The nanobody in this study covered a mostly helical surface of a pesticin C-terminus-like muramidase from Aeromonas caviae, where aromatic side chains lay beside basic ones. All structures and binding changes described here came from computational prediction rather than experiment.

Target sequence, possibly one domain of the protein: MGQQKQSTEELIRKYNAESSVDFESLPKEAQTVIASVEYQYGSLKVSTPALWEQVVNQEWQDAYENLLDFGDAYITRRRKEAEYLKGIL

Starting nanobody: QVQLVESGGGLVQAGGSLRLSCAASRSIDNFQEMGWYRQAPGKQRELVADILIAGITDYADSVKGRFTIARDNAKNTAYLQMNSLKPEDTAVYYCNADPGNSPDDPLWGQGTQVTVSS

Modelled complex:
């Protein structure tokens, strides 16, 4: 099995277990931003629990604001993700 | 230990096209960002295009609409399609990759010359 496919499948399973909305039915922008942060930090639920709570509850405005003031060392990367997410607000 | 191998540079007339490639010497899935910077003589190195592993792209204003970045994550390779080239695009283009670790320096290629003649 490919590493990326296995990691993506795991993200989908984790998301669907806690959300009332299937991951693959989310807007493409939301899917992409969730995957982007998950790739860097692994488990969002463990590593970035506030963001995880926001995305499983489709709180996109809160997620956007969180990314703009995330508090990690990757401010530029978080800004790119936030601007991409902004397309669905 | 990981090296970036650039290809596709050269001499082209204005209005022409070039496609740059940048491949990591190993197949690793942990490159969060890949992209190109360029440096003309007497100028600072500037971002041209950047792509995150999830597909989010960023472009310098001067190349938007003319350049397209893409990446093949299975091959750890990024591509820069450069269309409608102008003499102002003449520079050394450097591939850059960031494996995502905060204290590590980004990886840089050795650079490839792109020269656009009138």
């Amino acid at each position: 099995m490919g590493q990326q496919k296995q990691s993506t499948e795991e993200l989908i399973r984790k998301y669907n277990a806690e959300s009332s909305v299937d991951f693959e039915s989310l807007p493409k922008e939301a899917q992409t931003v969730i995957a982007s942060v998950e790739y860097q930090y692994g488990s969002l639920k463990v590593s970035t629990p506030a963001l995880w709570e926001q995305v499983v509850n489709q709180e996109w405005q809160d997620a956007y604001e969180n990314l703009l003031d995330f508090g990690d060392a990757y401010i530029t990367r978080r800004r790119k993700e936030a601007e991409y997410l902004k397309g669905i607000l | 230990q990981v090296q970036l191998v650039e290809s596709g540079g050269g001499l082209v007339q204005a209005g022409g096209s070039l496609r740059l490639s940048c491949a990591a010497s190993r197949s690793i899935d942990n490159f969060q960002e890949m992209g190109w910077y360029r440096q003309a003589p007497g100028k600072q190195r500037e971002l041209v295009a950047d792509i995150l592993i999830a597909g989010i792209t960023d472009y310098a204003d001067s190349v938007k609409g003319r350049f397209t970045i893409a990446r093949d994550n299975a091959k750890n390779t990024a591509y820069l399609q450069m269309n409608s080239l102008k003499p102002e695009d003449t520079a050394v283009y450097y591939c850059n990759a960031d494996p995502g670790n905060s204290p590590d320096d980004p990886l840089w290629g050795q650079g490839t010359q792109v020269t656009v003649s009138s």

Residues are numbered sequentially along each chain, not by an antibody scheme. The binder's CDR2 loop lay against target helices bearing Thr32, Ser36, Tyr39, Lys80 and Tyr84. CDR1 reached target Tyr39, Arg77 and Lys80, while CDR3 met Arg77 and the loop residue Tyr74. Each mutant was made by editing the current lead, initially the starting nanobody, and was compared with it.

## Mutant 1

Asp50→Arg/Ser102→Thr altered a CDR2 salt bridge to target Lys80 and a CDR3 residue that shared a backbone hydrogen bond with target Tyr74. Predicted affinity decreased sharply, and the pair was discarded. No reliable pose emerged. An arginine facing lysine would turn attraction into repulsion, although the threonine may also have contributed.

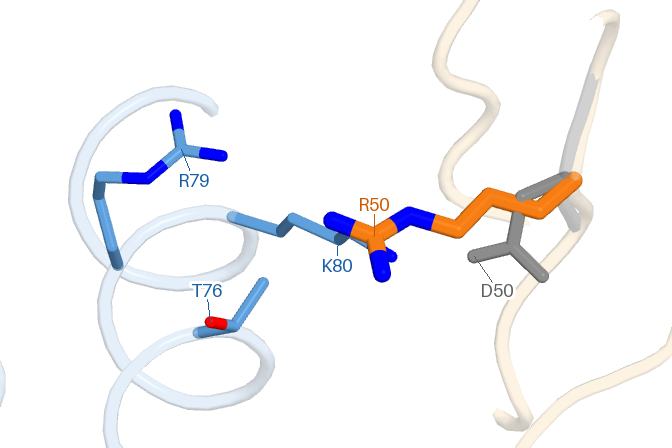
Asp50→Arg, overlaid on the earlier pose near target Thr76, Arg79 and Lys80, with the old side chain gray, the new one orange and target residues blue. Each close-up shows one of several predicted models, with close polar atoms joined by dashes; the text goes by what most predictions agree on, which may be fewer bonds.

## Mutant 2

Asp29→Ser/Ile53→Lys changed two neighbors of target Tyr39: Asp29 in CDR1 shared a backbone hydrogen bond with it, and Ile53 in CDR2 packed against it. Predicted affinity was essentially unchanged, so the current lead stayed. Ser29 made no lasting contact, while Lys53 still lay against the tyrosine, presumably using its hydrocarbon stem. Elsewhere, binder Leu52 gained contact with target Lys80 and binder Gly100 lost its bond to target Tyr74.

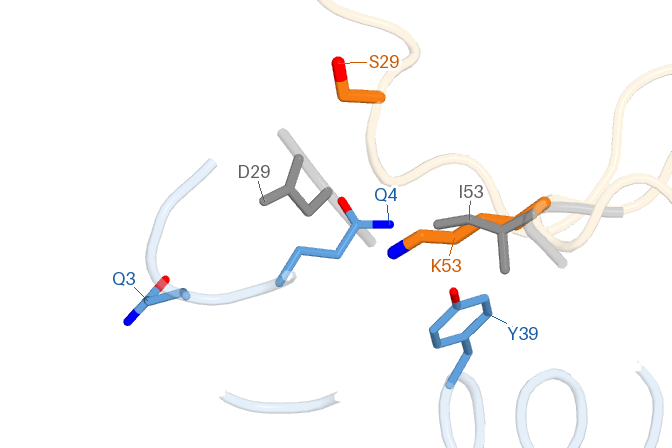
Ile53→Lys and Asp29→Ser, with target Gln3, Gln4 and Tyr39.

## Mutant 3

Asn101→Ser shortened a CDR3 residue that only grazed target Tyr74. The edit was predicted to leave binding about the same and was not kept. Ser101 formed a backbone hydrogen bond with that tyrosine, and binder Asp29 touched target Met1. An extra hydrogen bond can be worth little when it merely replaces one to water.

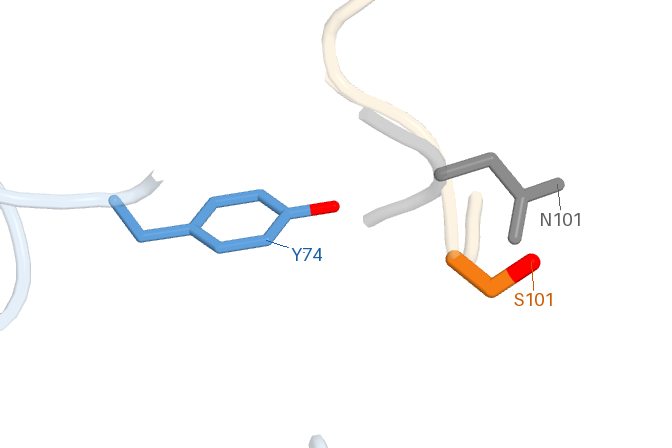
Asn101→Ser beside target Tyr74.

## Mutant 4

Asp50→Gln/Asp58→Tyr replaced two CDR2 acids at target Lys80, the first salt-bridged to it and the second packed against it. The result was a predicted loss, and neither edit was retained. The mutant could not be placed with confidence, but removing two negative charges beside a lysine plausibly cost electrostatic attraction.

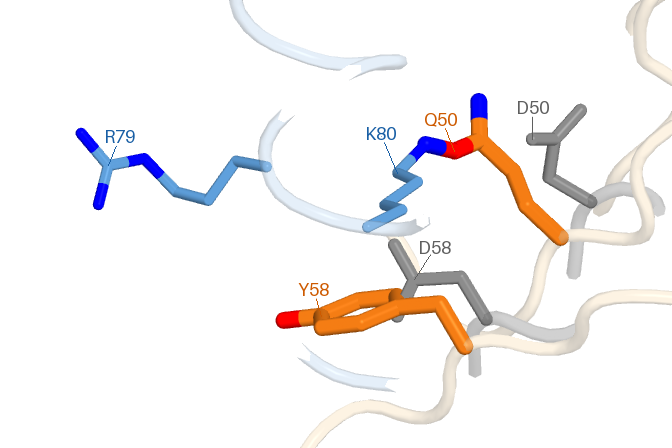
Asp50→Gln and Asp58→Tyr near target Arg79 and Lys80.

## Mutant 5

Ile53→Thr/Asp58→Thr changed the CDR2 residues resting on target Tyr39 and Lys80, respectively. This combination was predicted to weaken binding and was dropped. Its pose was uncertain. Threonine offers an aromatic ring less nonpolar surface than isoleucine does and offers lysine no countercharge, so either edit could have been responsible.

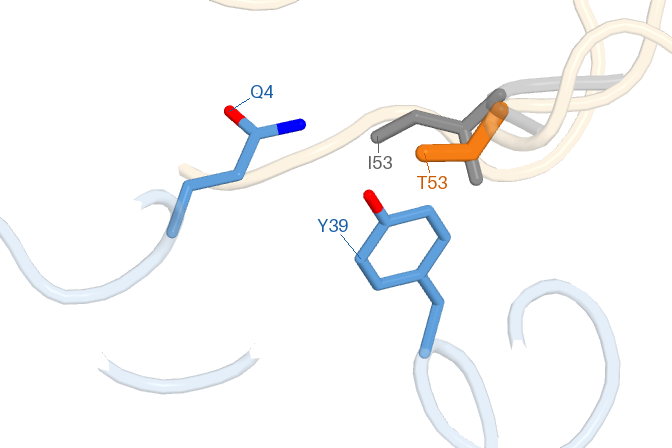
Ile53→Thr near target Gln4 and Tyr39.

## Mutant 6

Ile53→Arg/Pro99→Glu combined an edit at the contact with target Tyr39 with one at a CDR3 proline that had no consistent partner. Predicted affinity increased, and this mutant became the current lead.

Arg53 packed against the tyrosine, while Glu99 had no stable contact. Binder Gln32 left target Arg77 and hydrogen-bonded to the backbone of Tyr39, and binder Leu52 gained contact with target Lys80. Arginine's flat, charged end suits aromatic rings, and an added acid suits a basic patch, but the two contributions could not be separated.

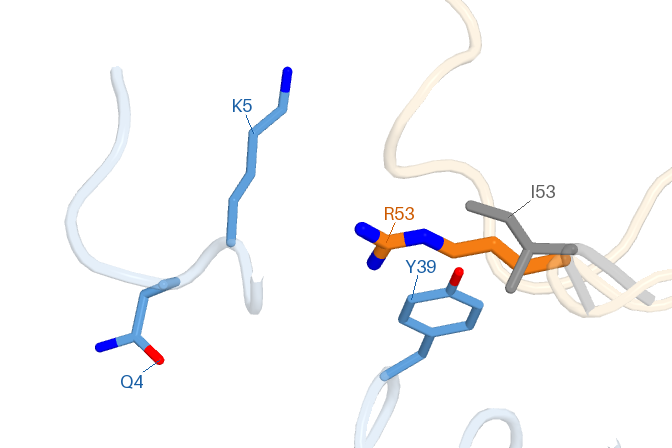
Ile53→Arg with target Gln4, Lys5 and Tyr39.

## Mutant 7

Leu52→Ile/Arg53→Lys made two conservative changes in CDR2, where Leu52 lay against target Arg77 and Lys80, and Arg53 against Tyr39. A large predicted loss followed, leaving the current lead in place. No dependable pose was found. Lysine at 53 had been tolerated in mutant 2, which cast some suspicion on isoleucine's branching close to the backbone, though giving up the arginine may have mattered too.

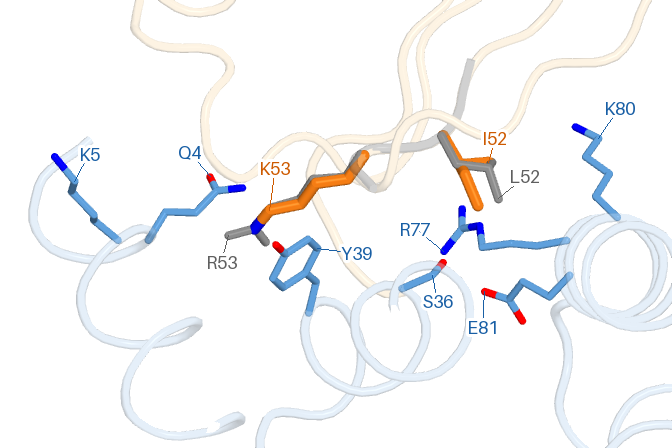
Leu52→Ile and Arg53→Lys among target residues including Tyr39, Arg77 and Lys80.

## Mutant 8

Glu33→Asp removed one methylene from the CDR1 acid that formed salt bridges with both target Arg77 and Lys80. This edit was predicted to diminish binding greatly and was rejected. Asp33 kept the bridge to Arg77 but lost that to Lys80, and binder Gln32 regained contact with the arginine. Since the charge was unchanged, the likely problem was reach: only glutamate seemed long enough to serve both partners.

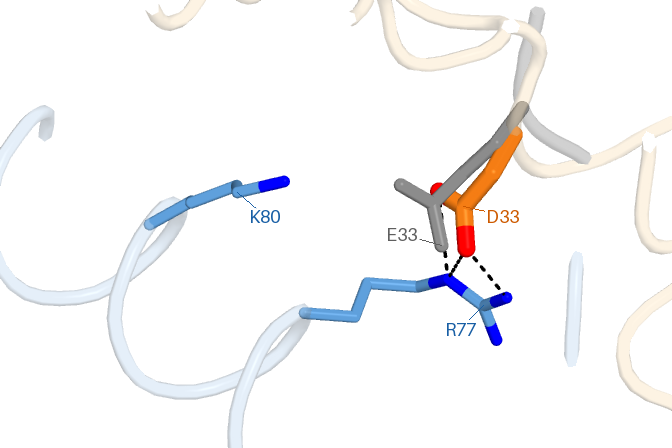
Glu33→Asp with target Arg77 and Lys80.

## Mutant 9

Asp29→Glu/Gln32→Phe edited CDR1. In the current lead, Asp29 had no regular partner, whereas Gln32 bonded to the backbone of target Tyr39 and packed against Gln40. Predicted affinity was much lower, and the edits were set aside. Without a trustworthy pose the cause remained open, although a rigid phenyl ring may have been too bulky at position 32.

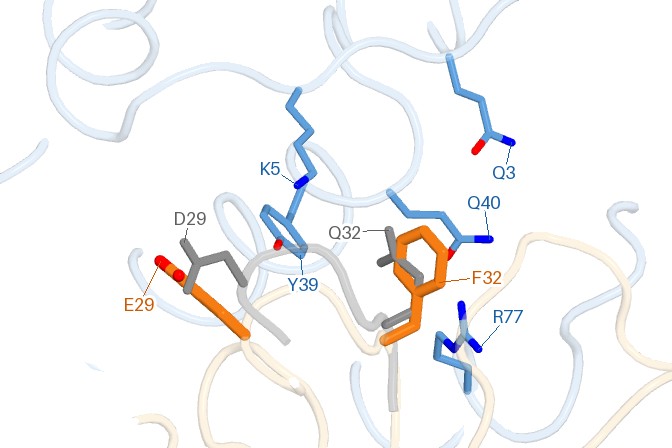
Gln32→Phe and Asp29→Glu near target residues including Tyr39, Gln40 and Arg77.

## Mutant 10

Glu33→Gln/Ser102→Trp neutralized the acid bridging target Arg77 and Lys80 and enlarged the CDR3 residue that shared a backbone hydrogen bond with target Tyr74. Together they were predicted to weaken binding severely, so neither was adopted. The binding pose was unresolved. Glutamine has glutamate's length but cannot form salt bridges, a probable cost to which the bulky tryptophan may have added.

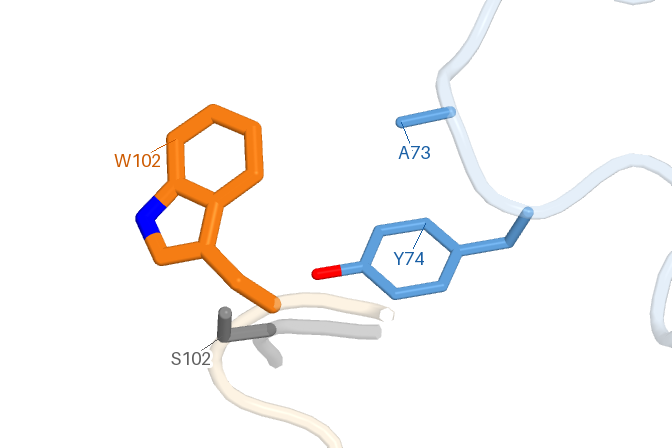
Ser102→Trp beside target Ala73 and Tyr74.

## Mutant 11

Gln32→Leu/Asp98→Pro replaced the CDR1 residue contacting target Tyr39 and Gln40, along with a CDR3 acid salt-bridged to target Arg77. The pair was predicted to boost binding, and both edits entered the current lead.

Leu32 packed against target Tyr39, Gln40 and Arg77. Pro98 had no persistent contact, but binder Glu99 now formed a salt bridge with Arg77, while binder Ser102 lost its bond to target Tyr74. Broader nonpolar packing, with a neighboring acid taking over the ion pair, could account for the gain, though neither edit was tried alone.

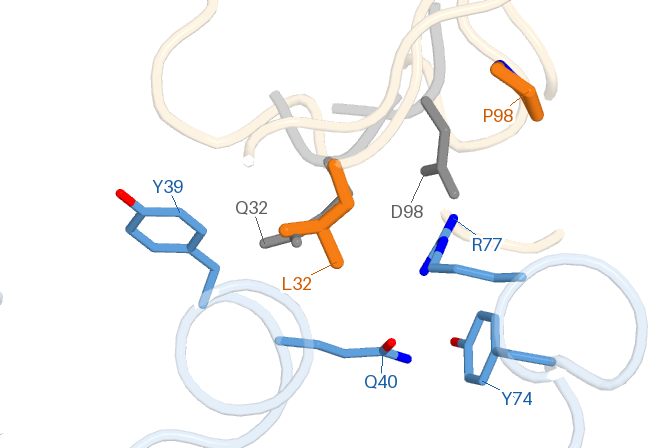
Gln32→Leu and Asp98→Pro with target Tyr39, Gln40, Tyr74 and Arg77.

## Mutant 12

Asp58→Glu lengthened a CDR2 acid that by then only brushed target Lys80. It brought a predicted gain and was carried forward in the current lead. Glu58 packed against the lysine and formed a new salt bridge with target Arg79. The extra methylene apparently put the carboxylate within range of a basic residue that aspartate had missed.

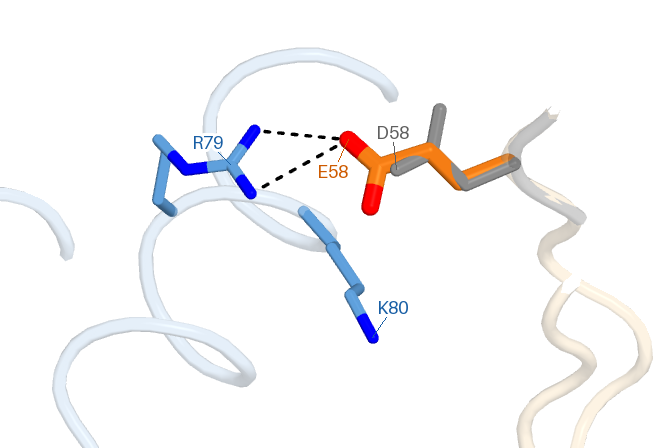
Asp58→Glu with target Arg79 and Lys80.

## Mutant 13

Leu52→Arg/Ile56→Asn made two hydrophobic CDR2 residues polar. Leu52 had rested on target Arg77 and Lys80, and Ile56 on target Thr32, Lys80, Glu81 and Tyr84. Predicted affinity decreased steeply, and the current lead was retained. The mutant had no convincing pose. It probably suffered from placing a positive charge beside two others, from losing isoleucine's nonpolar packing, or from both.

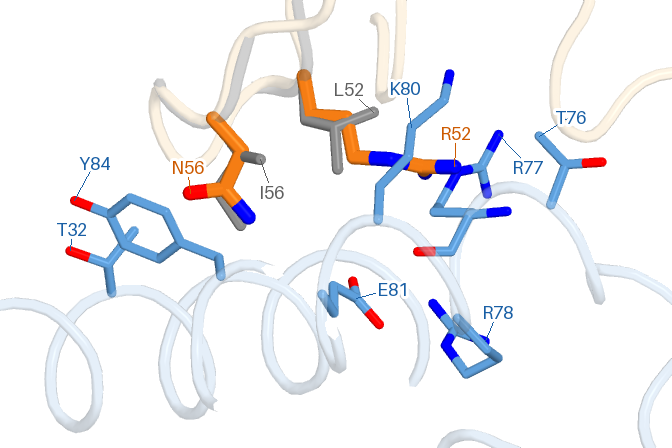
Ile56→Asn and Leu52→Arg, overlaid on the earlier pose among target residues including Thr32, Arg77, Lys80 and Tyr84.

## Mutant 14

Pro98→Asp/Asn101→Ser changed two CDR3 residues, neither in sustained contact with the target. There was no appreciable predicted change in affinity, and the edits were not taken up. Asp98 restored its salt bridge to target Arg77, while Ser101 found no lasting partner. Because binder Glu33 and Glu99 already engaged that arginine, a third acid may have had little to add.

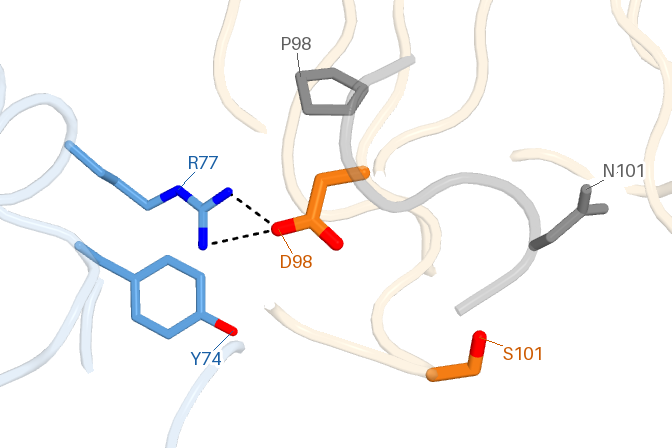
Pro98→Asp and Asn101→Ser near target Tyr74 and Arg77.

## Mutant 15

Ile56→Leu/Glu58→Arg reshaped the CDR2 side chain lying against target Thr32, Lys80, Glu81 and Tyr84, and reversed the charge paired with target Arg79. The predicted loss was large, and the mutant was abandoned. Its position on the target was in doubt. Repulsion between the new arginine and target Arg79 and Lys80 was a likely factor, but leucine may also have fitted less well than isoleucine.

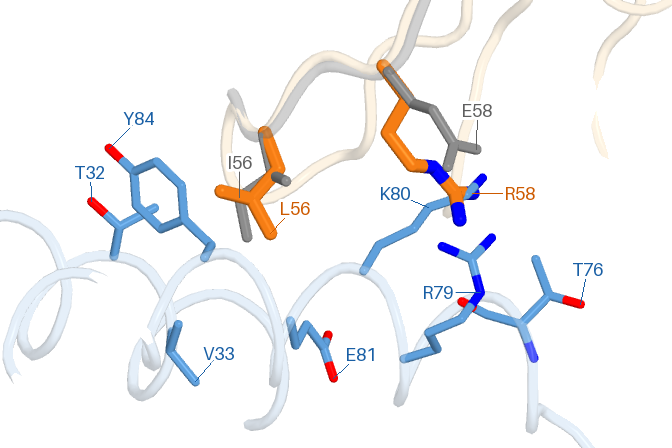
Ile56→Leu and Glu58→Arg, overlaid on the earlier pose near target residues including Thr32, Arg79, Lys80 and Tyr84.

## Mutant 16

Glu99→Tyr replaced the CDR3 acid that hydrogen-bonded to target Tyr74 and formed a salt bridge with Arg77. Predicted affinity was lower, so glutamate stayed. Tyr99 made no steady contact, and new packing between binder Pro103 and target Tyr74 evidently did not compensate. This single edit suggested that the carboxylate had become useful, despite lacking a partner when first introduced.

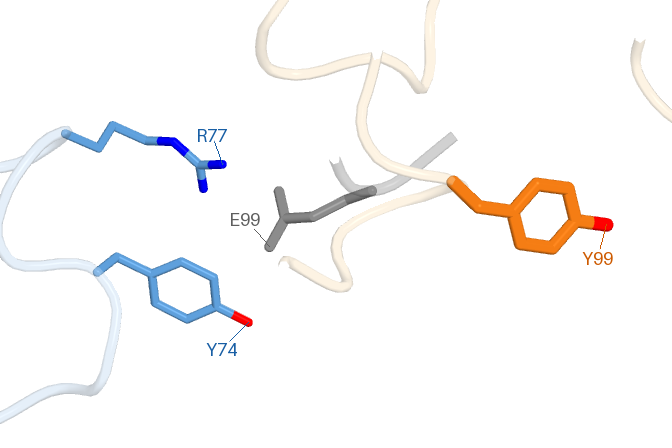
Glu99→Tyr with target Tyr74 and Arg77.

## Mutant 17

Asp50→Glu/Arg53→Pro lengthened the acid paired with target Lys80 and replaced the residue lying on target Tyr39. These CDR2 edits were predicted to diminish binding substantially and were discarded. No pose could be trusted. Proline may have distorted the loop and given up aromatic contact, while the longer acid may have overshot its partner.

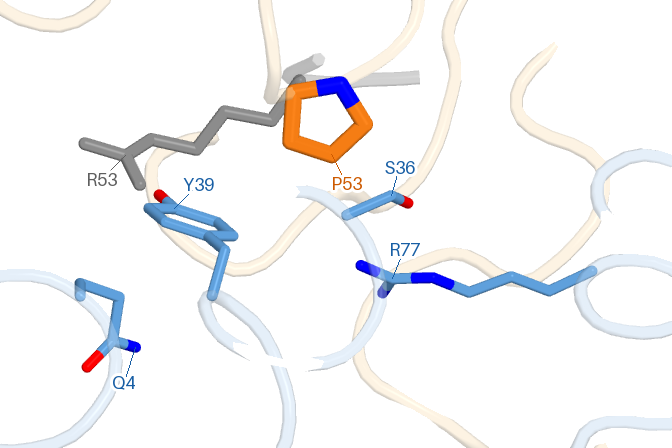
Arg53→Pro near target Gln4, Ser36, Tyr39 and Arg77.

## Mutant 18

Arg53→Ile/Glu58→Asp returned two CDR2 positions to their starting residues. Arg53 had contacted target Tyr39, and Glu58 had engaged target Arg79 and Lys80. Predicted affinity decreased, and the current lead stood. Ile53 still packed against the tyrosine and Asp58 against the lysine, but the salt bridge to Arg79 was gone. That mirrored mutant 12 and could explain the loss, leaving the separate value of Arg53 uncertain.

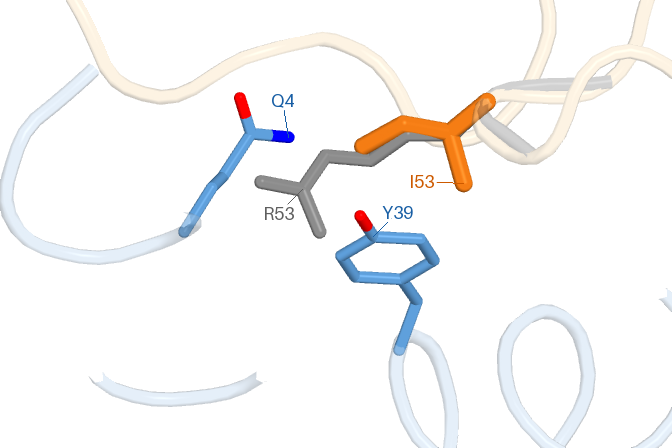
Arg53→Ile with target Gln4 and Tyr39.

## Mutant 19

Asp50→Gln/Glu99→Arg removed the CDR2 acid paired with target Lys80 and reversed the charge of the CDR3 residue bonded to target Tyr74 and Arg77. Predicted affinity was far lower, and neither edit was kept. No credible pose was obtained. Losing two salt bridges while bringing another positive charge toward the basic patch was the probable cause.

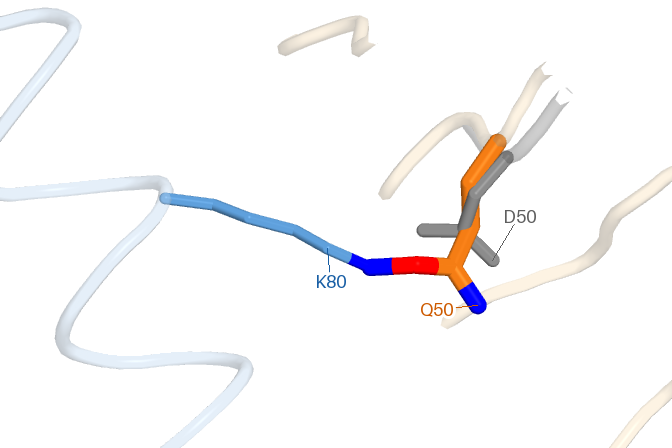
Asp50→Gln beside target Lys80.

## The resulting design

The best design was mutant 12, which carried Gln32→Leu/Ile53→Arg/Asp58→Glu/Asp98→Pro/Pro99→Glu. Its predicted affinity was much higher than that of the starting nanobody, and its interface was modelled with moderate confidence.

Final sequence: QVQLVESGGGLVQAGGSLRLSCAASRSIDNFLEMGWYRQAPGKQRELVADILRAGITEYADSVKGRFTIARDNAKNTAYLQMNSLKPEDTAVYYCNAPEGNSPDDPLWGQGTQVTVSS

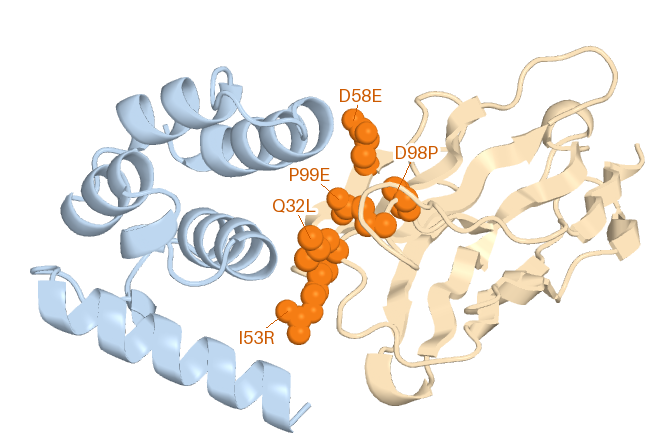
The whole final complex, with the target pale blue, the binder pale orange and side chains that differ from the start as orange spheres.

Above all, the predictions favored well-placed acids facing the target's basic patch. Binder Glu33 spanned target Arg77 and Lys80, Glu58 reached Arg79, and Glu99 joined Arg77 to Tyr74. Single edits supported all three, with length mattering at 33 and 58. Binder Asp50, paired with target Lys80, also appeared important, although it was only changed alongside other residues.

Around those charges, the predictions favored aliphatic packing: binder Leu32 against target Tyr39, Gln40 and Arg77, Leu52 against Arg77 and Lys80, and Ile56 against Thr32, Lys80, Glu81 and Tyr84. Binder Arg53 and Ala54 covered target Tyr39, with the alanine also touching Ser36. The evidence for these side chains was less direct, and position 54 was never varied. Positions 98 and 101 tolerated the alternatives tried.

The predictions argued against shortening or neutralizing the key glutamates and against adding positive charge opposite target Arg77, Arg79 and Lys80. More tentatively, they also disfavored an aromatic ring at binder position 32, proline at 53 and even conservative substitutions of Leu52 or Ile56.